Interviewer: The target is a putative bacterial hydrogenase maturation protease, with this sequence: MARPARIICVGNRLVPGDDLGPRVHDLLAGSALPVGVELVDGGLRGLDLLRAVEGAARAVFVDCVEGFAPPGEVVTLARGEVADLADGAWGHDAGLPYLFAMLPLACDGEMPEVTLIGAGHPAEVEAVAARALKEALRP

The starting design is an 84-residue minibinder: SEVTKTPEEIEAIVEEILAEYGVDPSDVPDYEFNLTEPVTFESVLVDADEDGVLIIFIDDNGKFPLIVYVYRDPDGELRLQQSN

Folding the sequences together gives this model.
């Protein structure tokens, strides 16, 4: 069975300005998704999140990147670019940059392509979700 | 405000959009547009680039009742992916 492309939505549902991932998750959970795309609630703990990445053909993270991207701007960052931002430019604490830095060392076997779709607050949830879908569906 | 379109009307909308980006359904080897239910939507978002044409129907709750992606695979062949 082919591994799915996974959209992994991270953030804090209870914090305005940090709830983009959860809102994108809820949009996509209520939507019809193409075959081969799987939605993951990024509220998983670290090891489970690593397993979600390992099980994917491609992992697309969604997160608010306040302070890094202007309000309303959607950016696409490769794993390495995110890993390099561990200096606190991130609107989150250093969780994702640290995770992305560790993935090449922590993943068993072949690591999938890992990408972040980020947006500055406030963001258009539909636009972010569409960009995440496009990345997940990329050939 | 939302509209509801039959599967045939939706397919025509998709084909018209694809035509704007130079994509003819006959150029997609396994083109099979599988829609059996009407689609209710308020707007259509199109995101097209050199990789493909992504067409998203959006309802007034912001959900995506239909997603269609026509793209060029690594071998250069046009392919279609579709949600229900």
């Amino acid at each position: 069975m082919a591994r799915p492309a996974r959209i992994i939505c991270v953030g804090n549902r209870l914090v305005p300005g940090d709830d983009l991932g959860p809102r994108v998750h809820d949009l996509l959970a209520g939507s019809a998704l193409p075959v081969g795309v799987e939605l993951v609630d990024g509220g998983l703990r670290g090891l489970d999140l690593l397993r979600a990445v390992e099980g994917a053909a491609r992992a697309v993270f969604v997160d608010c990147v306040e302070g890094f991207a202007p309000p309303g701007e959607v950016v696409t960052l490769a794993r390495g670019e995110v890993a390099d931002l561990a200096d606190g430019a991130w609107g989150h604490d250093a969780g994702l940059p640290y995770l992305f830095a560790m993935l090449p060392l922590a993943c068993d076997g072949e690591m999938p392509e890992v990408t972040l779709i980020g947006a500055g607050h406030p963001a258009e949830v539909e636009a972010v979700a569409a960009r995440a879908l496009k990345e997940a569906l990329r050939p | 405000s939302e509209v509801t379109k039959t599967p045939e009307e939706i397919e025509a909308i998709v084909e018209e959009i694809l035509a704007e980006y130079g994509v003819d359904p006959s150029d997609v080897p396994d083109y099979e547009f599988n829609l059996t239910e009407p689609v209710t939507f308020e707007s259509v978002l199109v995101d097209a680039d050199e990789d493909g044409v992504l067409i998203i129907f959006i309802d007034d709750n912001g959900k995506f009742p239909l997603i269609v992606y026509v793209y060029r695979d690594p071998d250069g062949e046009l392919r279609l992916q579709q949600s229900n």

Where do they meet?

Designer: The binder lays its sheet against two target helices, around Leu27 and from Glu126 to Leu137, and the loops after them. Binder Phe64 sits among target Leu27, Leu28, Ala129 and Leu133, while binder Asp47 and Asp49 lie by target Lys134. All structures and binding effects here, however plausible, are computed rather than measured.

Interviewer: Every change is to the binder, and each variant is compared with the baseline, the best design so far. What about phenylalanine in place of Ile67, on strand 4?

Designer: It ranks far lower. Isoleucine rests on target Pro34 and Leu133, and the ring also reaches Leu33 and Leu137. But binder Phe64 loses target Leu133, and binder Gln81 loses a hydrogen bond, so the added bulk probably displaces its neighbors.

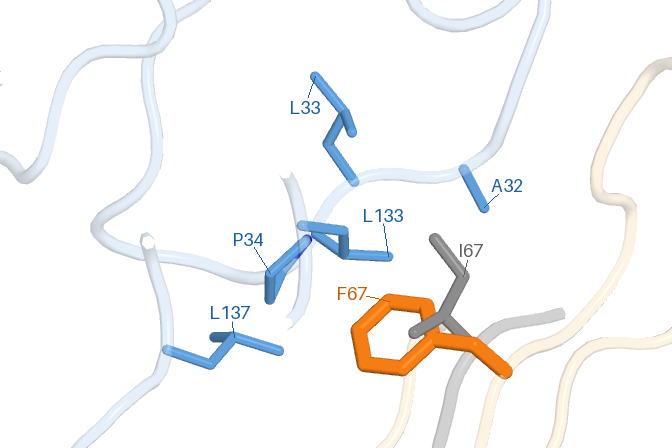
Phenylalanine in place of Ile67 near target Pro34, Leu133 and Leu137, with the old side chain gray, the new one orange and target residues blue. Dashes in these pictures mark polar contacts in a single prediction; a bond that most other predictions lack is treated as absent in the text.

Interviewer: And tryptophan in place of Gln81, on strand 5?

Designer: This is expected to be a much weaker binder. Glutamine hydrogen-bonds to the backbone of target Val35. With tryptophan, no reliable bound structure emerges, perhaps because the ring is too large.

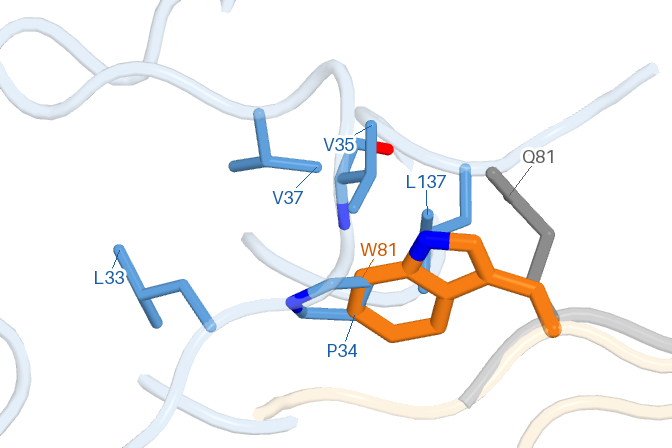
Tryptophan in place of Gln81, laid onto the earlier design's pose, near target Pro34, Val35 and Leu137.

Interviewer: Suppose we take glutamate in place of Lys63, in a loop, and leucine in place of Gln81?

Designer: The pair ranks higher and becomes the baseline. Glutamate keeps target Gly30 but gives up lysine's contact with Leu27 and hydrogen bond to the Asp26 backbone. Leucine trades glutamine's hydrogen bond for packing against target Pro34 and Leu137. That nonpolar fit may explain the gain, though neither change is isolated.

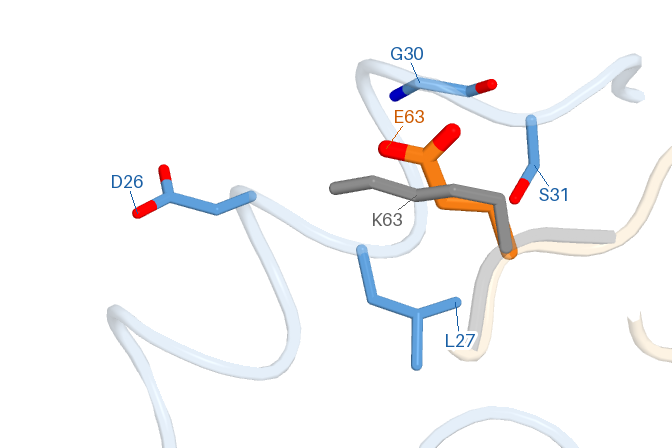
Glutamate in place of Lys63, beside target Asp26, Leu27 and Gly30.

Interviewer: Next is valine in place of Pro25, lysine in place of Glu42 and phenylalanine in place of Glu63.

Designer: Together they are predicted to stabilize the complex, and all are carried forward. Phenylalanine covers target Leu27 as well as Gly30, where the lack of a side chain plausibly leaves room for a ring. Binder positions 25 and 42 make no lasting target contact, but could still contribute indirectly.

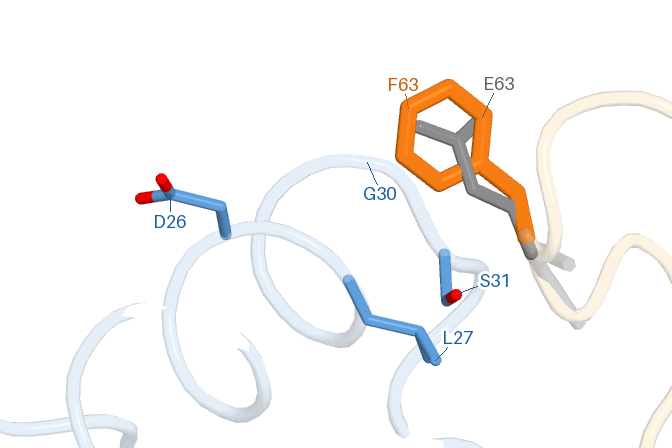
Phenylalanine in place of Glu63, beside target Leu27 and Gly30.

Interviewer: How about alanine in place of Asp47, on strand 2, with leucine in place of Phe63?

Designer: That ranks much lower. Asp47 forms salt bridges with target Arg131 and Lys134, whereas alanine only grazes Lys134. Leucine keeps the ring's partners, so the missing charge is the likelier cause.

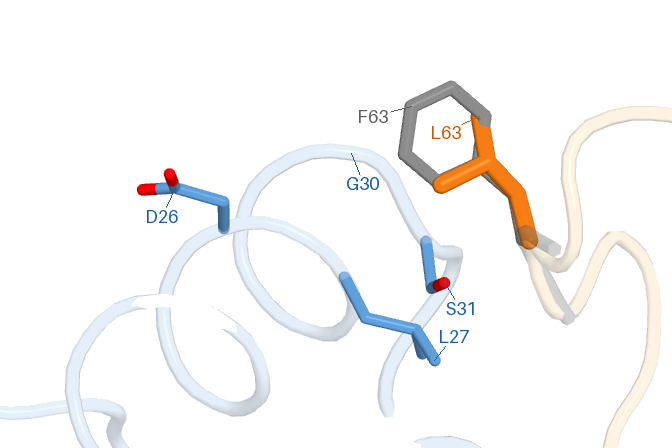
Leucine in place of Phe63, beside target Leu27 and Gly30.

Interviewer: What does alanine in place of Gly52 do, on strand 3?

Designer: It is predicted to destabilize the complex. Neither residue steadily touches the target, and shifts elsewhere offer no clear explanation. Glycine may allow a backbone shape that alanine resists.

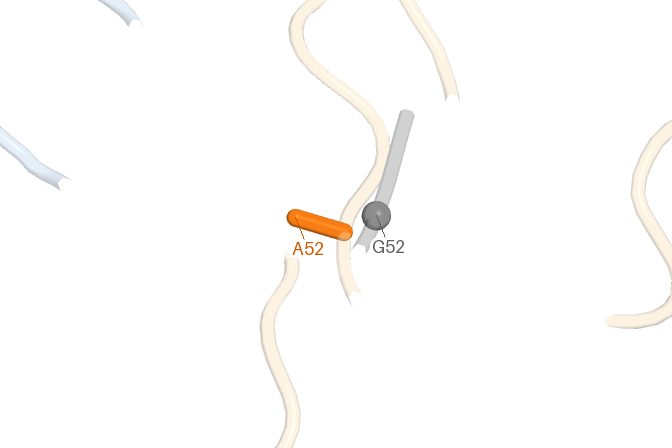
Alanine in place of Gly52, with no target residue close enough to be drawn.

Interviewer: Now take methionine in place of Asp49, methionine in place of Gly62 and valine in place of Tyr71.

Designer: A far weaker binder is expected, with no dependable placement on the target. In the baseline, Asp49 pairs with target Lys134 and Arg138, Gly62 skims target Leu27 and Glu126, and Tyr71 leans on target Pro139. Lost charge, crowding or the missing ring could each matter.

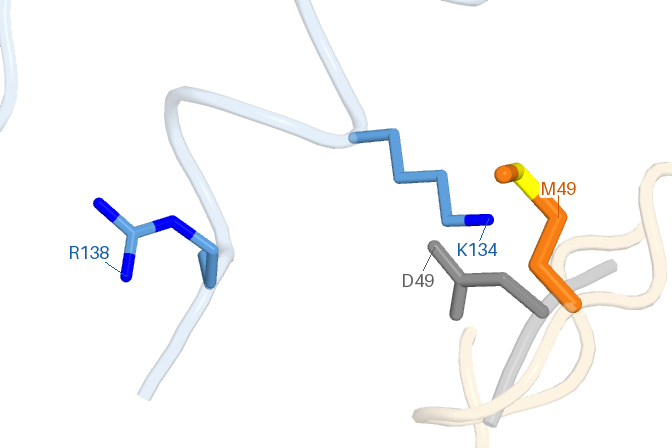
Methionine in place of Asp49, near target Lys134 and Arg138.

Interviewer: And methionine in place of both Ile67 and Ser83?

Designer: The variant ranks far lower. Met67 packs against target Leu133, which isoleucine only brushes in this baseline. Met83 lies on target Pro34 and Leu137, but cannot make serine's hydrogen bonds to the backbone of target Ala32 and Leu33. Binder Phe64 also loses its backbone bond to Ala32, suggesting that this edge loosens.

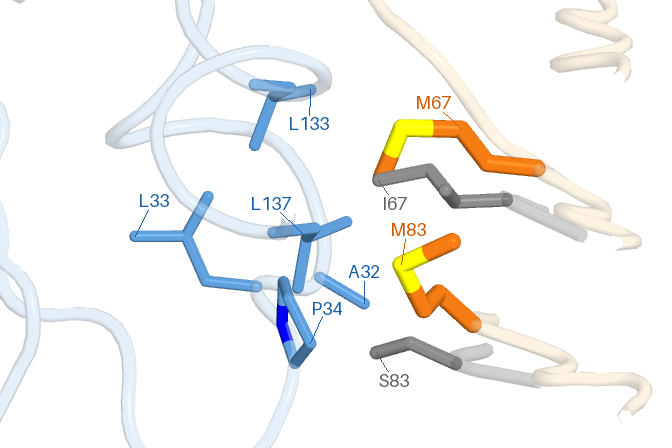
Methionine in place of Ser83 and Ile67, near target Ala32, Pro34, Leu133 and Leu137.

Interviewer: What of asparagine in place of Asp49, threonine in place of Leu54 and serine in place of Leu81?

Designer: They are predicted to destabilize the complex severely, and the binder's position becomes uncertain. The changes remove a charge facing target Lys134 and Arg138, a leucine against Lys134, and another against target Pro34 and Leu137. Their effects cannot be separated.

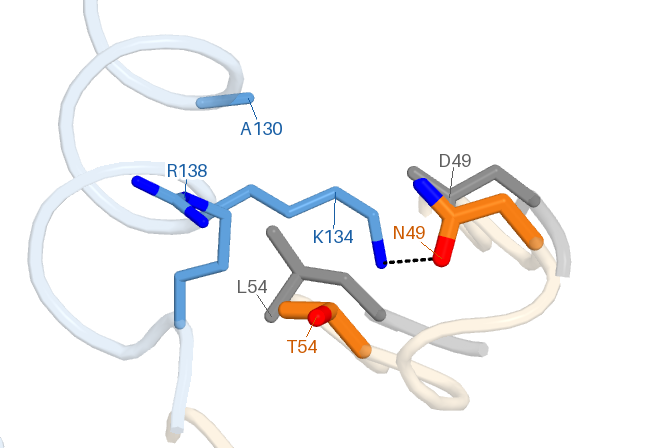
Asparagine in place of Asp49 and threonine in place of Leu54, near target Ala130, Lys134 and Arg138.

Interviewer: What happens with just aspartate in place of Ser83?

Designer: It ranks much lower. Aspartate touches target Ala32, but both of serine's hydrogen bonds disappear. A hydroxyl can donate to backbone carbonyls and a carboxylate cannot, which may be the difference.

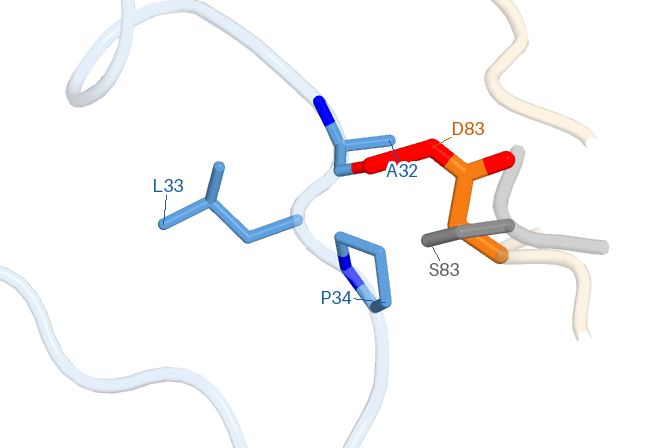
Aspartate in place of Ser83, beside target Ala32, Leu33 and Pro34.

Interviewer: And asparagine in place of Phe63?

Designer: That is expected to be a weaker binder. Asparagine still meets target Gly30 but no longer covers Leu27. With nothing else changed, this suggests that the ring's nonpolar contact is useful.

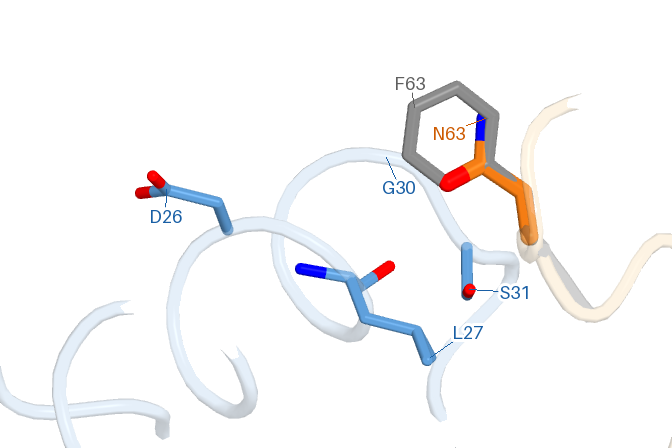
Asparagine in place of Phe63, beside target Leu27 and Gly30.

Interviewer: How does glutamine in place of Tyr69 fare, on strand 4?

Designer: It ranks lower. Tyrosine lies against target Lys134 and Leu137. Glutamine keeps Leu137 and adds a hydrogen bond to its backbone, but leaves Lys134. The bond apparently fails to replace the ring's broader packing.

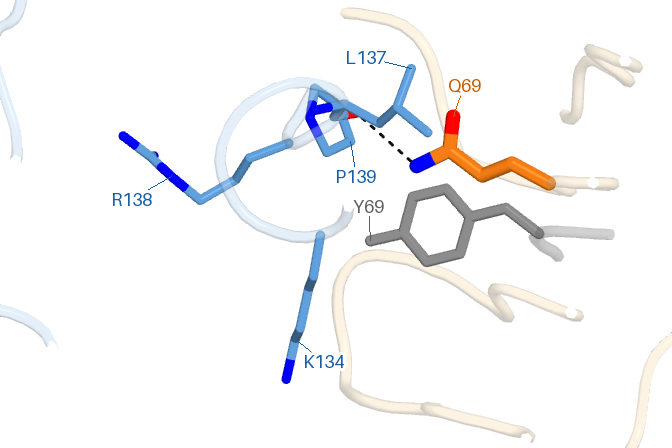
Glutamine in place of Tyr69, near target Lys134 and Leu137.

Interviewer: Consider asparagine in place of Phe63, tyrosine in place of Phe64 and valine in place of Ser83.

Designer: The predicted result is a greatly destabilized complex. Asn63 hardly reaches the target, and Val83 offers packing without serine's hydrogen bonds. Tyr64 bonds to the backbone of target Glu126 and Ala130, but phenylalanine's backbone bond to target Ala32 is gone. Accommodating the hydroxyl may shift the loop, though all three changes are suspects.

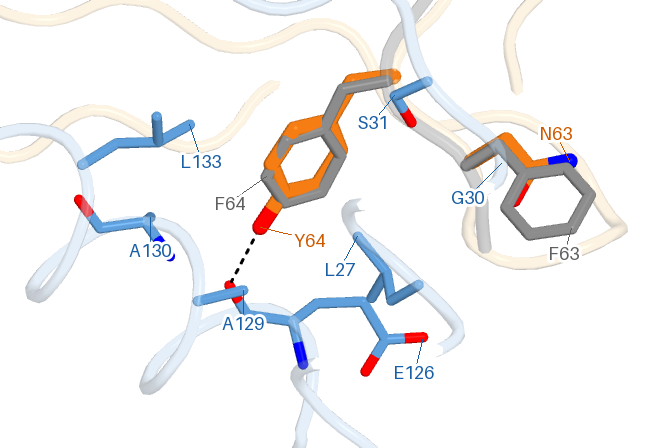
Tyrosine in place of Phe64 and asparagine in place of Phe63, near target Leu27, Gly30, Glu126 and Ala130.

Interviewer: What if tyrosine in place of Phe64 comes with methionine in place of Ile56 and alanine in place of Phe63?

Designer: That variant ranks far lower too. Met56 touches target Ala130 as isoleucine does, while Ala63 loses target Leu27. Tyr64 makes the same new hydrogen bonds, but loses the bond to target Ala32 and its packing on Ala129 and Leu133. The loop seems less well seated, with no single change clearly responsible.

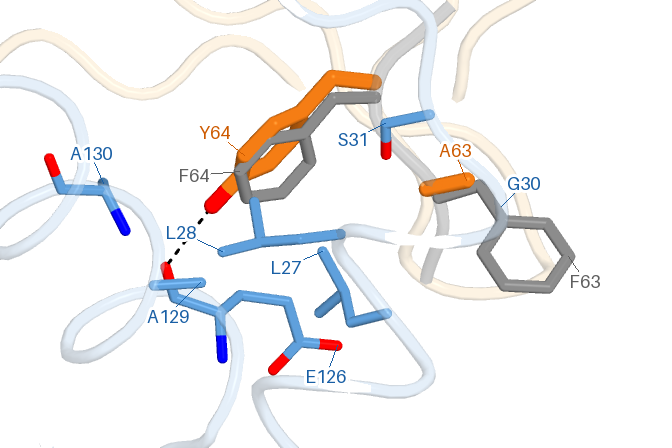
Tyrosine in place of Phe64 and alanine in place of Phe63, near target Leu27, Leu28, Glu126 and Ala130.

Interviewer: Then there is glutamate in place of Asp51, glutamine in place of Phe64 and phenylalanine in place of Leu81.

Designer: It is expected to be a much weaker binder, and no trustworthy arrangement appears. Replacing the ring in the target's Leu27, Leu28 and Leu133 pocket with an amide is a plausible cause. But lengthening Asp51, which pairs with target Arg138, or enlarging Leu81 beside target Pro34 could also hurt.

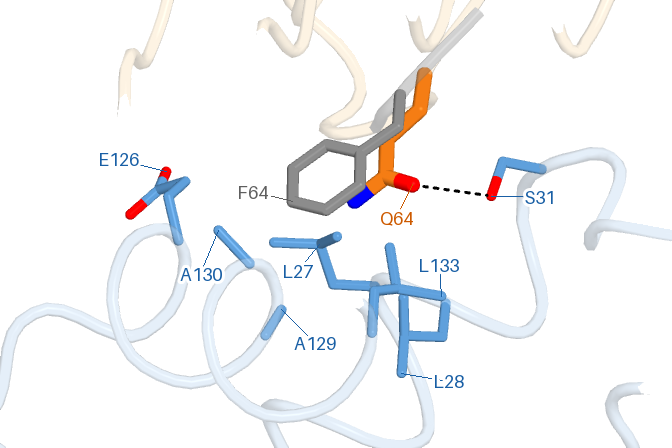
Glutamine in place of Phe64, among target Leu27, Leu28, Ala129 and Leu133.

Interviewer: What about tryptophan in place of Ser83?

Designer: It is predicted to destabilize the complex greatly. The ring reaches target Pro34 and Leu137, but serine's hydrogen bonds vanish and binder Leu81 loses Pro34. As with aspartate, those bonds seem hard to replace.

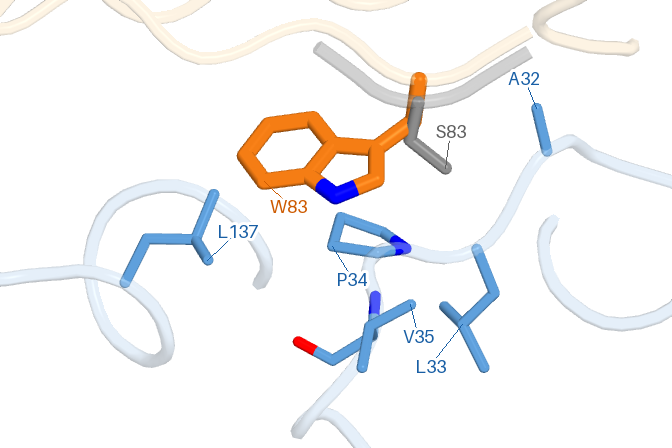
Tryptophan in place of Ser83, near target Ala32, Leu33, Pro34 and Leu137.

Interviewer: And valine in place of Ile56, on strand 3?

Designer: This ranks higher and becomes the baseline. Valine, one carbon shorter, only brushes target Ala130, where isoleucine packs. Binder Leu45 loses that alanine too, while binder Phe64 gains it. The smaller side chain may let the ring settle closer to the helix.

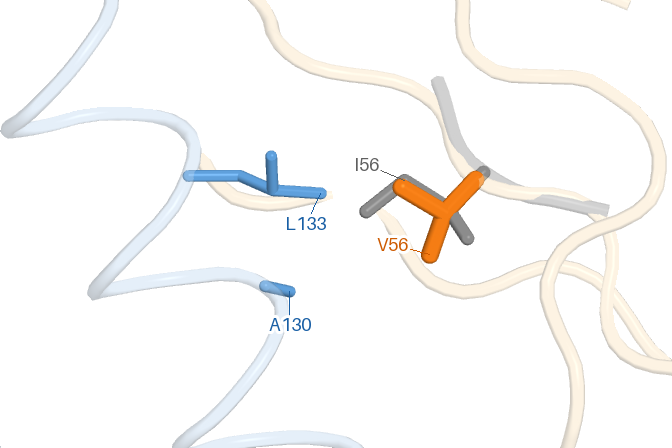
Valine in place of Ile56, near target Ala130 and Leu133.

Interviewer: How about asparagine in place of both Asp47 and Asp49?

Designer: A far weaker binder is expected. Both amides hydrogen-bond to target Lys134, but the aspartates' salt bridges to Arg131, Lys134 and Arg138 are lost, as is binder Asp51's bridge to Arg138. Since the shapes barely differ, charge is probably what counts.

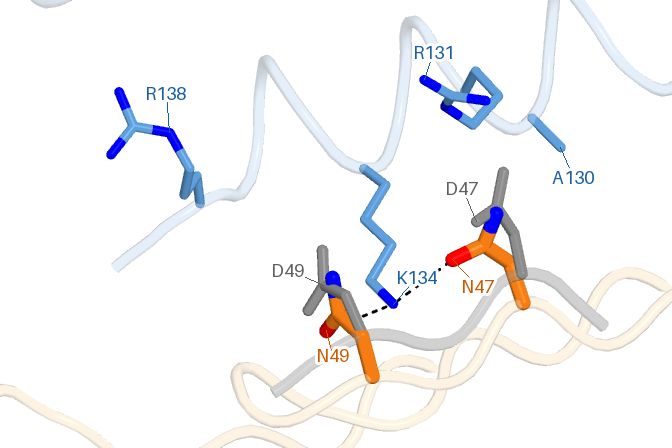
Asparagine in place of Asp47 and Asp49, near target Arg131, Lys134 and Arg138.

Interviewer: And tyrosine in place of Phe63?

Designer: It ranks about the same, so phenylalanine stays. Both rings lie on target Leu27 and Gly30, and the hydroxyl adds no evident interaction.

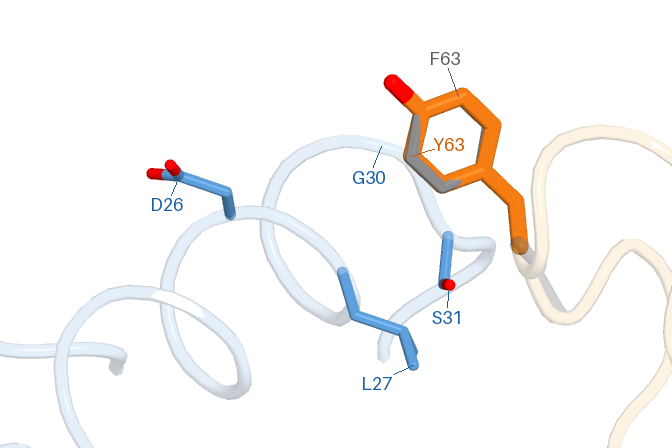
Tyrosine in place of Phe63, beside target Leu27 and Gly30.

Interviewer: Which design comes out best overall?

Designer: The one carrying Val25, Lys42, Val56, Phe63 and Leu81. It ranks far higher than the start, and its interface is predicted with confidence. Its sequence is: SEVTKTPEEIEAIVEEILAEYGVDVSDVPDYEFNLTEPVTFKSVLVDADEDGVLIVFIDDNGFFPLIVYVYRDPDGELRLLQSN

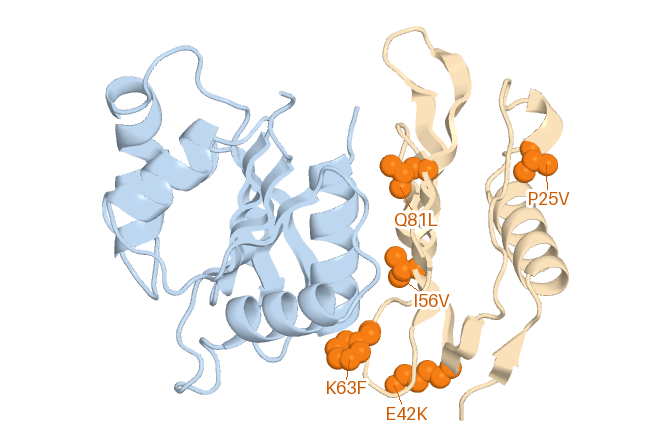
The final complex, with the target pale blue, the binder pale orange and side chains that differ from the start as orange spheres.

Interviewer: So what does this target want from a binder?

Designer: The predictions favor acidic residues at binder positions 47, 49 and 51, facing target Arg131, Lys134 and Arg138, and a nonpolar center around binder Phe64, although that residue never changes alone. They favor phenylalanine or tyrosine at 63 over target Leu27 and Gly30, tyrosine at 69 against target Lys134 and Leu137, and serine at 83 for the backbone of target Ala32 and Leu33. Modest aliphatic side chains suit the rest: valine at 56, isoleucine at 67 and probably leucine at 81, with glycine kept at 52.

They argue against neutralizing the acidic cluster, putting bulky rings at 67, 81 or 83, and trading aromatic packing for a small polar side chain. Touching more of the target appears to help little if it dislodges the contacts already there.